Replacing residues in a minibinder against a PadR family regulator

The target is a PadR family transcriptional regulator from Natrinema.

Target sequence: MESNGLAELGVLGVLAEEPADTDTVRERLRHNFSRYWTAGYGALEPTVERLREAGHVAAVTSVTEAGRRETEYEITDDGRERLRTLLNEPIPDDEIPMGGPRLVLTLGFLHHLPADERSERLAALVDRFERARSRWTDIKATHEETLAEPTGYRRDLQDLAIRLIDTYCRWLTDLRDELGAEPQRRS

Starting binder sequence: MTRRERFLRDFEEAREEFKALLRDMEKNPGKFSPEEREDLEAVADMFSFISDMFEAVERFEKR

All structures and binding outcomes here are computational estimates, and none has been measured.

1. The first variant combines p.Ser48Glu and p.Phe60Ile in the binder's second helix. Ser48 hydrogen-bonds to target Arg35, while Phe60 rests against target Glu17, Gly108, Phe109 and His111. The predicted effect is neutral, so the starting design remains the incumbent, the best design so far. Glu48 forms a salt bridge with Arg35, and Ile60 keeps only His111. A gain may offset a loss, or both may matter little.

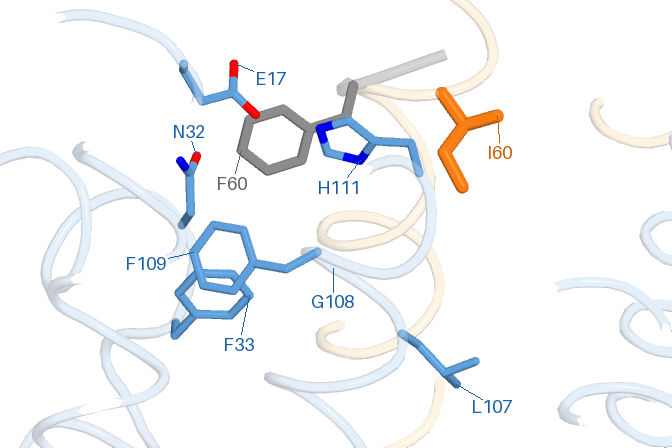
Binder p.Phe60Ile near target Glu17, Gly108, Phe109 and His111, with the old side chain gray, the new one orange and target residues blue. Only one of the repeated predictions is pictured each time, with dashes for its possible hydrogen bonds; a bond that most other predictions lack is treated as absent in the text.

2. Next come p.Arg3Lys in the first helix and p.Val43Phe in the second. Arg3 lies along target Trp171, Asp174 and Leu175 and pairs with Glu178; Val43 touches target Leu157 and Leu160. The calculation strongly disfavors this variant. Lys3 keeps the salt bridge but leaves Trp171 and Leu175. Phe43 additionally reaches target Met98 and Ala161, while binder Leu21, Asp24 and Met25 lose contacts around target Tyr153 and Leu157. The ring may wedge the surfaces apart, though the loss at position 3 could also be responsible.

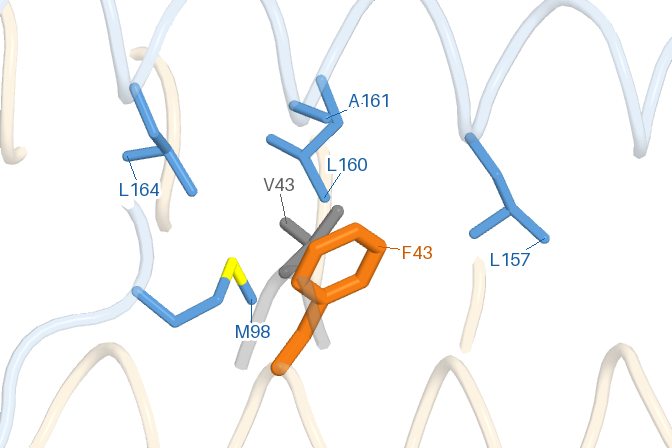
Binder p.Val43Phe with target Met98, Leu157, Leu160 and Ala161.

3. This variant carries p.Asp39Thr and p.Ser48Arg, both in the second helix. Asp39 forms a salt bridge with target Arg154 and touches Leu157; Ser48 meets target Arg35. Predicted binding is essentially unchanged. Thr39 retains only Leu157, and Arg48 puts a positive charge beside Arg35. Since either charge is tolerated at position 48, it probably contributes little.

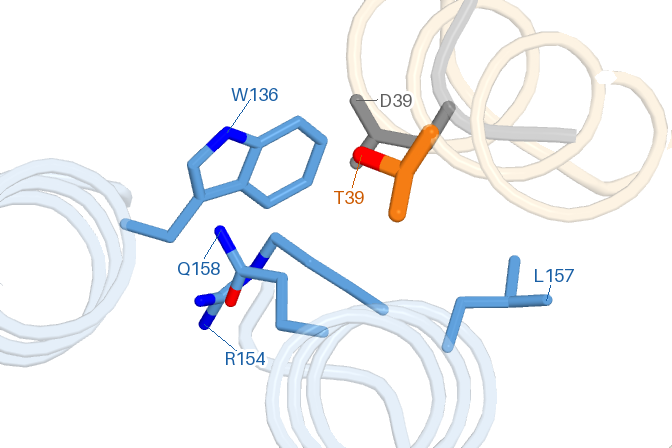
Binder p.Asp39Thr with target Arg154, Leu157 and Gln158.

4. The replacements p.Glu17Ser and p.Arg59Met each remove a charge. On the first helix, binder Glu17 pairs with target Arg163; late in the second, Arg59 hydrogen-bonds to target Asn32. The calculation shows no preference. Ser17 hydrogen-bonds to Arg163 and Met59 still leans on Asn32, so these weaker-looking contacts apparently suffice.

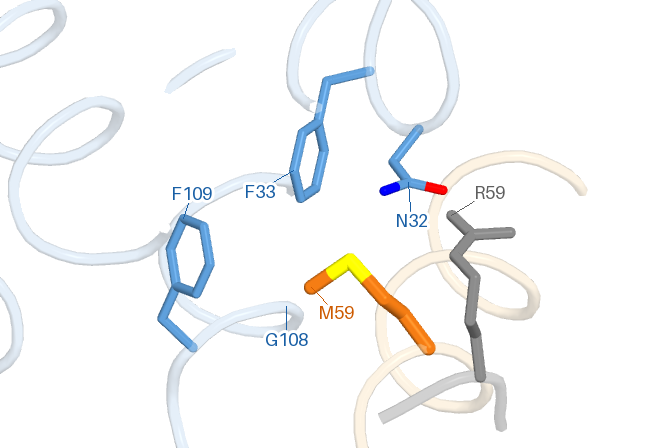
Binder p.Arg59Met with target Asn32 and Phe33.

5. Here p.Met25Ala accompanies p.Asp39Tyr. Met25, late in the first helix, touches target Tyr153, and Asp39 pairs with target Arg154. The variant is neither a better nor a poorer predicted binder. Ala25 still reaches Tyr153, while Tyr39 gives up the salt bridge and lies against target Leu157 and Gln158. As with threonine, the charge at position 39 seems dispensable.

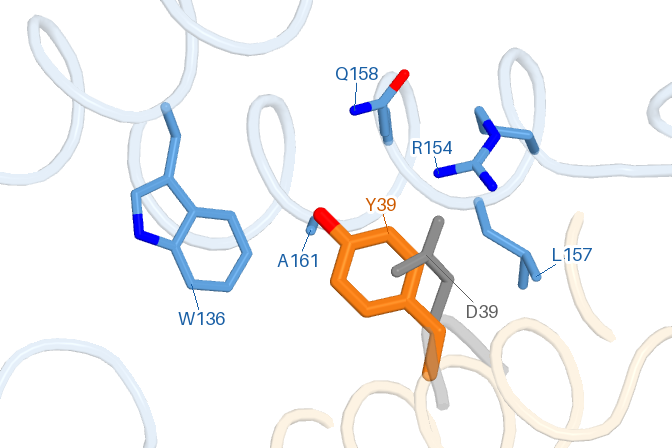
Binder p.Asp39Tyr with target Arg154, Leu157 and Gln158.

6. The pair p.Phe32Tyr and p.Met53Val alters the binder's connecting loop and second helix. Phe32 contacts target Tyr153, and Met53 sits among target Val104, Leu107 and Tyr168. The predicted effect is negligible. Tyr32 preserves the aromatic contact, and Val53 keeps methionine's neighbors while adding target Trp171. Both likely do much the same job as the residues they replace.

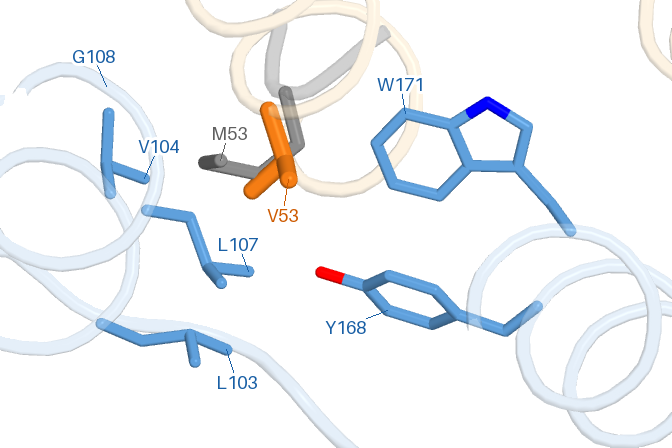
Binder p.Met53Val with target Val104, Leu107, Tyr168 and Trp171.

7. Now p.Arg6Lys is tried with p.Met53Phe. Arg6, on the first helix, forms a salt bridge with target Asp174; Met53 touches target Val104, Leu107 and Tyr168. The calculation rates the variant level with the incumbent. Lys6 finds no stable partner, and Phe53 trades Val104 for target Trp171 and Leu172. The site around position 53 appears to accept side chains of quite different sizes.

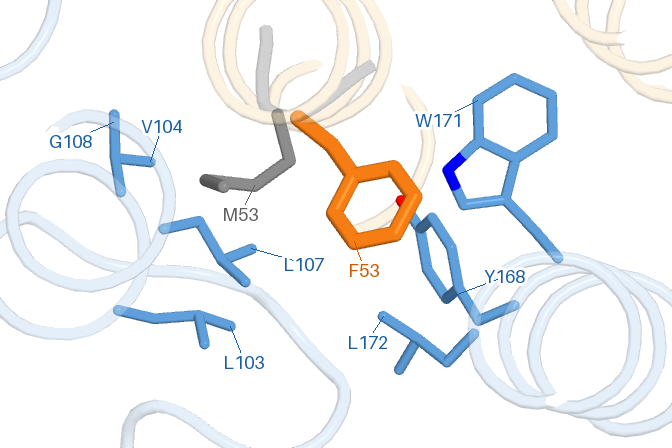
Binder p.Met53Phe with target Leu107, Tyr168, Trp171 and Leu172.

8. In this variant, p.Asp39Glu lengthens the acid facing target Arg154, and p.Phe60Met replaces the ring lying against target Glu17, Gly108, Phe109 and His111. Predicted binding holds steady. Glu39 maintains the salt bridge, while Met60 touches only His111. As with isoleucine, giving up the other contacts of Phe60 has no evident cost.

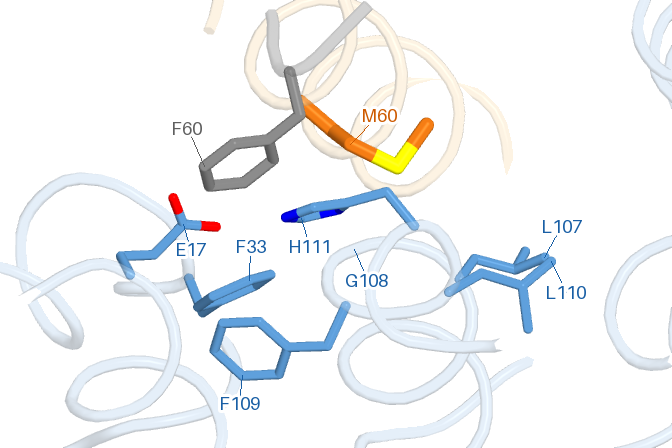
Binder p.Phe60Met with target Glu17, Gly108, Phe109 and His111.

9. Both p.Ala14Gly and p.Leu21Lys fall in the first helix. Ala14 only grazes target Leu160, Arg163 and Leu164, whereas Leu21 nestles against target Tyr153, Asp156 and Leu157. The calculation neither favors nor disfavors the pair. Gly14 remains at the margin of contact, and Lys21 exchanges the hydrophobic partners for a salt bridge with Asp156. Alanine probably supplied little that glycine could lose.

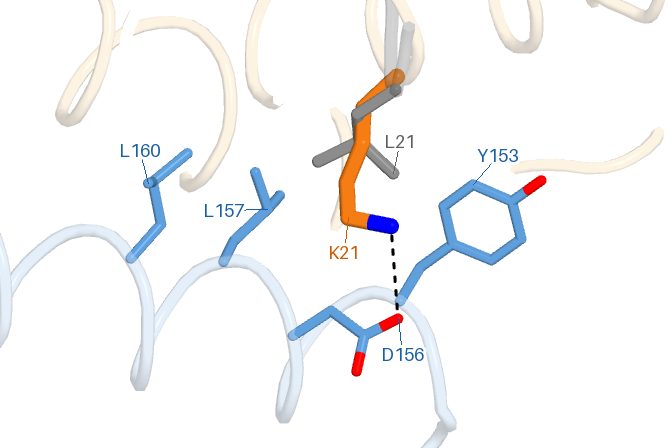
Binder p.Leu21Lys with target Tyr153, Asp156 and Leu157.

10. Acids change length on either side of the binder's loop with p.Asp24Glu and p.Glu36Asp. Asp24 hydrogen-bonds to target Tyr153; Glu36 hydrogen-bonds to target Thr151 and touches Arg154. There is no appreciable predicted effect. Glu24 stays against Tyr153 but keeps only the hydrogen bond from its backbone. Asp36 lies by target Gly152 and bonds to the backbone of Tyr153 and Arg154. This end of the interface seems to allow alternative polar arrangements.

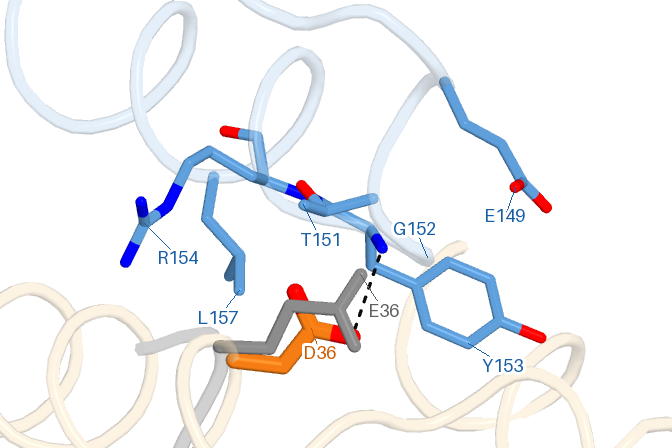
Binder p.Glu36Asp with target Thr151, Gly152, Tyr153 and Arg154.

11. The next variant joins p.Arg3Leu with p.Phe49Tyr. Arg3 spans target Trp171, Asp174, Leu175 and Glu178. Phe49, in the second helix, touches target Tyr36, Met98, Gly99, Leu103, Val104 and Tyr168. The result is a poorer predicted binder. Leu3 retains only Asp174, and Tyr49 shifts toward target Gly100 and Pro101, keeping Gly99 and Val104. Either could be at fault, but both variants that replace Arg3 lose its contacts with Trp171 and Leu175 and are disfavored, suggesting that its long reach matters.

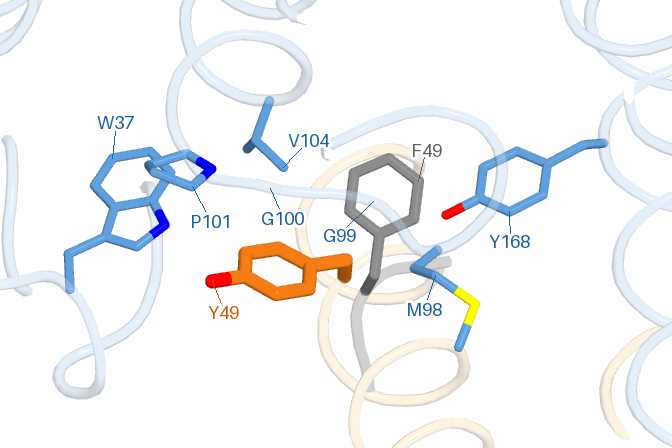
Binder p.Phe49Tyr with target Gly99, Gly100, Pro101 and Val104.

12. With p.Phe47Met and p.Phe60Gln, the second helix gives up two rings. Phe47 touches target Leu164, and Phe60 covers the patch around target His111. The variant is a comparable predicted binder. Met47 still meets Leu164, and Gln60 contacts target Gly108 and His111. Neither position seems to need a ring to match the incumbent.

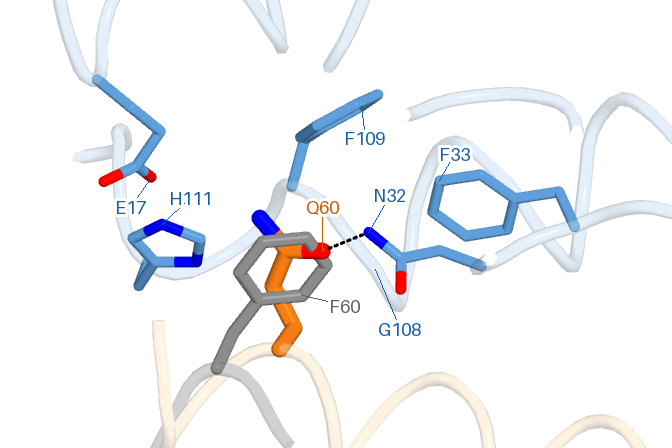
Binder p.Phe60Gln with target Gly108, Phe109 and His111.

13. This variant pairs p.Asn28Pro with p.Phe47Lys. Asn28, in the loop, hydrogen-bonds to target Tyr153, while Phe47 rests on target Leu164. The predicted effect is again neutral. Pro28 has no lasting target contact and Lys47 merely brushes Leu164, although binder Met25, Asp39 and Ala42 pick up contacts. The original interactions may be minor, or these gains may compensate.

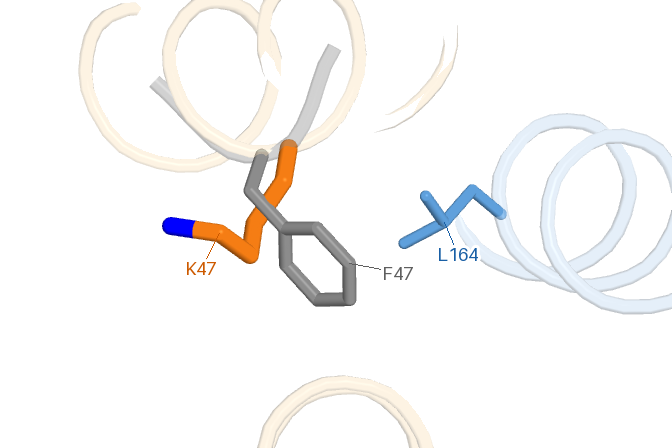
Binder p.Phe47Lys with target Leu164.

14. The replacements p.Met46Leu and p.Phe49Leu lie a turn apart on the second helix. Met46 contacts target Met98, Ala161, Leu164 and Ile165; Phe49 sits between target Tyr36, the Met98 loop and Val104. The calculation finds little difference. Leu46 keeps Ala161 and Ile165, while Leu49 touches target Gly100 and hydrogen-bonds to Tyr36 through its own backbone. The contacts do not explain why so much packing can go, but Phe49 appears replaceable.

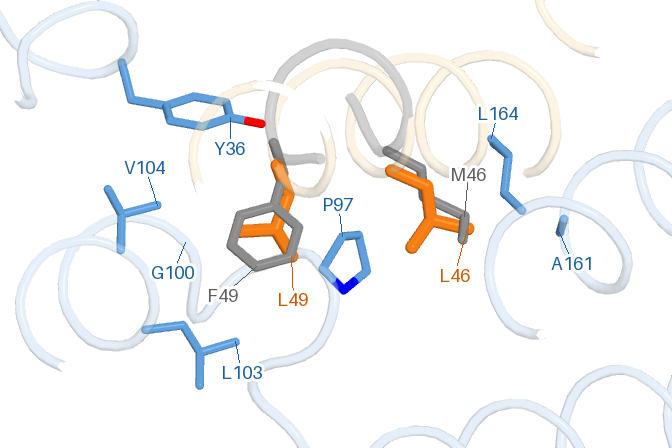
Binder p.Met46Leu and p.Phe49Leu with target Tyr36, Gly100, Ala161 and Leu164.

15. Here p.Leu21Ala is combined with p.Glu36Asp. Leu21 touches target Tyr153, Asp156 and Leu157, and Glu36 meets target Thr151 and Arg154. Predicted binding stays about the same. Ala21 scarcely reaches Tyr153, and Asp36 again bonds to the target backbone. Binder Met25 gains a contact with Leu157, perhaps covering for the missing leucine.

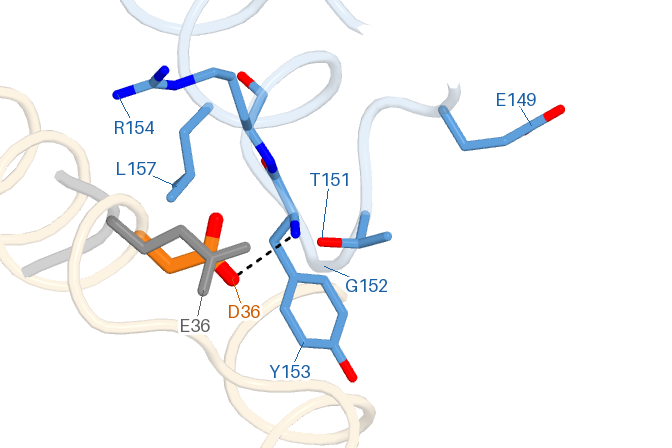
Binder p.Glu36Asp with target Gly152, Tyr153 and Arg154.

16. The pair p.Ala14Leu and p.Phe60Trp enlarges a side chain on each helix. Ala14 sits at the edge of contact with target Leu160, Arg163 and Leu164; Phe60 meets target Glu17, Gly108, Phe109 and His111. This variant is favored by the calculation and becomes the incumbent. Leu14 settles against Arg163 and Leu164, and Trp60 spans His111 and target Leu175. Elsewhere, binder Asp39 gains a hydrogen bond to target Gln158, and Ala42 reaches target Trp136. Smaller residues at positions 14 and 60 made no difference, so the larger ones plausibly fill unused space, though their contributions cannot be separated.

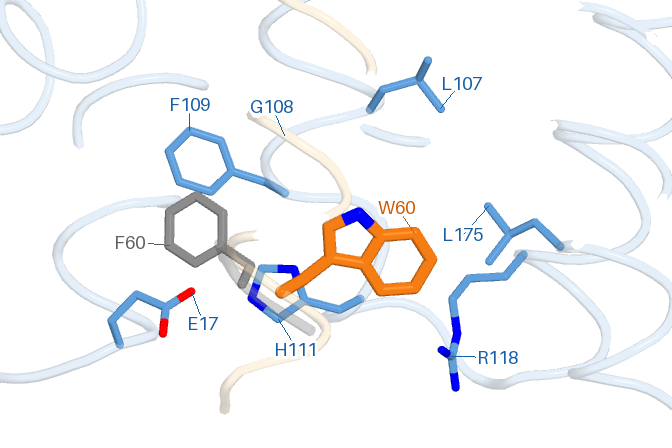
Binder p.Phe60Trp with target Gly108, His111 and Leu175.

17. On the incumbent carrying Leu14 and Trp60, p.Phe49Asp and p.Met53Gln make the second helix more polar. Phe49 now touches target Pro97, Met98, Gly99, Leu103, Val104 and Phe129; Met53 touches target Leu103, Val104, Leu107 and Tyr168. The predicted effect is positive, and this variant becomes the incumbent. Asp49 forms a salt bridge with target Arg35 and hydrogen-bonds to target Tyr36 and the Gly100 backbone. Gln53 keeps methionine's neighbors and adds a hydrogen bond to Tyr168. The likely advantage is that both satisfy polar groups that the hydrophobic side chains could not, although neither is tested alone.

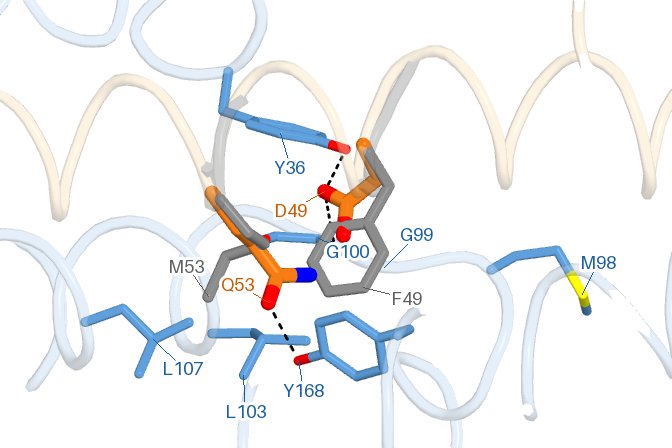
Binder p.Phe49Asp and p.Met53Gln with target Tyr36, Gly100, Leu107 and Tyr168.

The best design overall carries p.Ala14Leu, p.Phe49Asp, p.Met53Gln and p.Phe60Trp. It is a far better predicted binder than the starting design, and its interface is modelled with confidence.

Final binder sequence: MTRRERFLRDFEELREEFKALLRDMEKNPGKFSPEEREDLEAVADMFSDISDQFEAVERWEKR

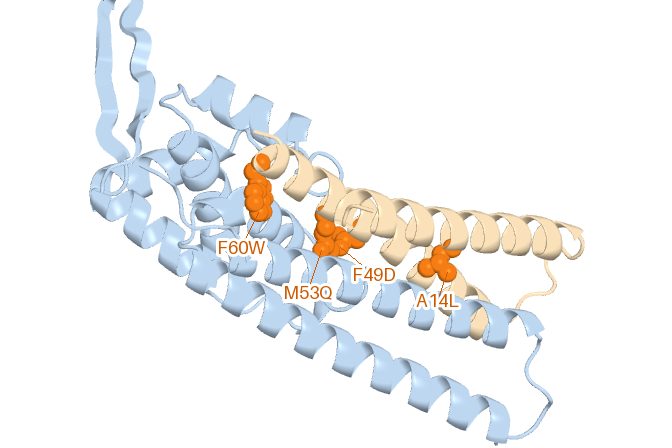
The whole final complex, with the target pale blue, the binder pale orange and side chains that differ from the start as orange spheres.

For this target, the predictions favor a hydrophobic face laid along the helix that bears Leu157, Leu160, Leu164, Tyr168 and Trp171. Binder Phe7, Phe11, Phe18, Leu40, Ile50, Phe54 and Val57 supply much of it, though none is varied here. The favored additions are leucine at binder position 14, against target Arg163 and Leu164, and tryptophan at 60, which in the final model touches target Gly108 and His111 and hydrogen-bonds to the Leu107 backbone.

The calculation also favors polar side chains with definite partners: aspartate at binder position 49 for target Arg35, Tyr36 and Gly100, and glutamine at 53 for target Tyr168. Binder position 3 is best left as arginine, stretching from target Trp171 to Glu178, and position 43 as a compact hydrophobic residue such as valine.

The combinations to avoid, by prediction, are Lys3 with Phe43 and Leu3 with Tyr49. Changes at binder positions 21, 39, 47 and 48, and in the connecting loop, are tolerated but bring no predicted gain, even when they add a salt bridge. Since every variant changes two residues, these preferences rest on pairs and remain inferences for any single position.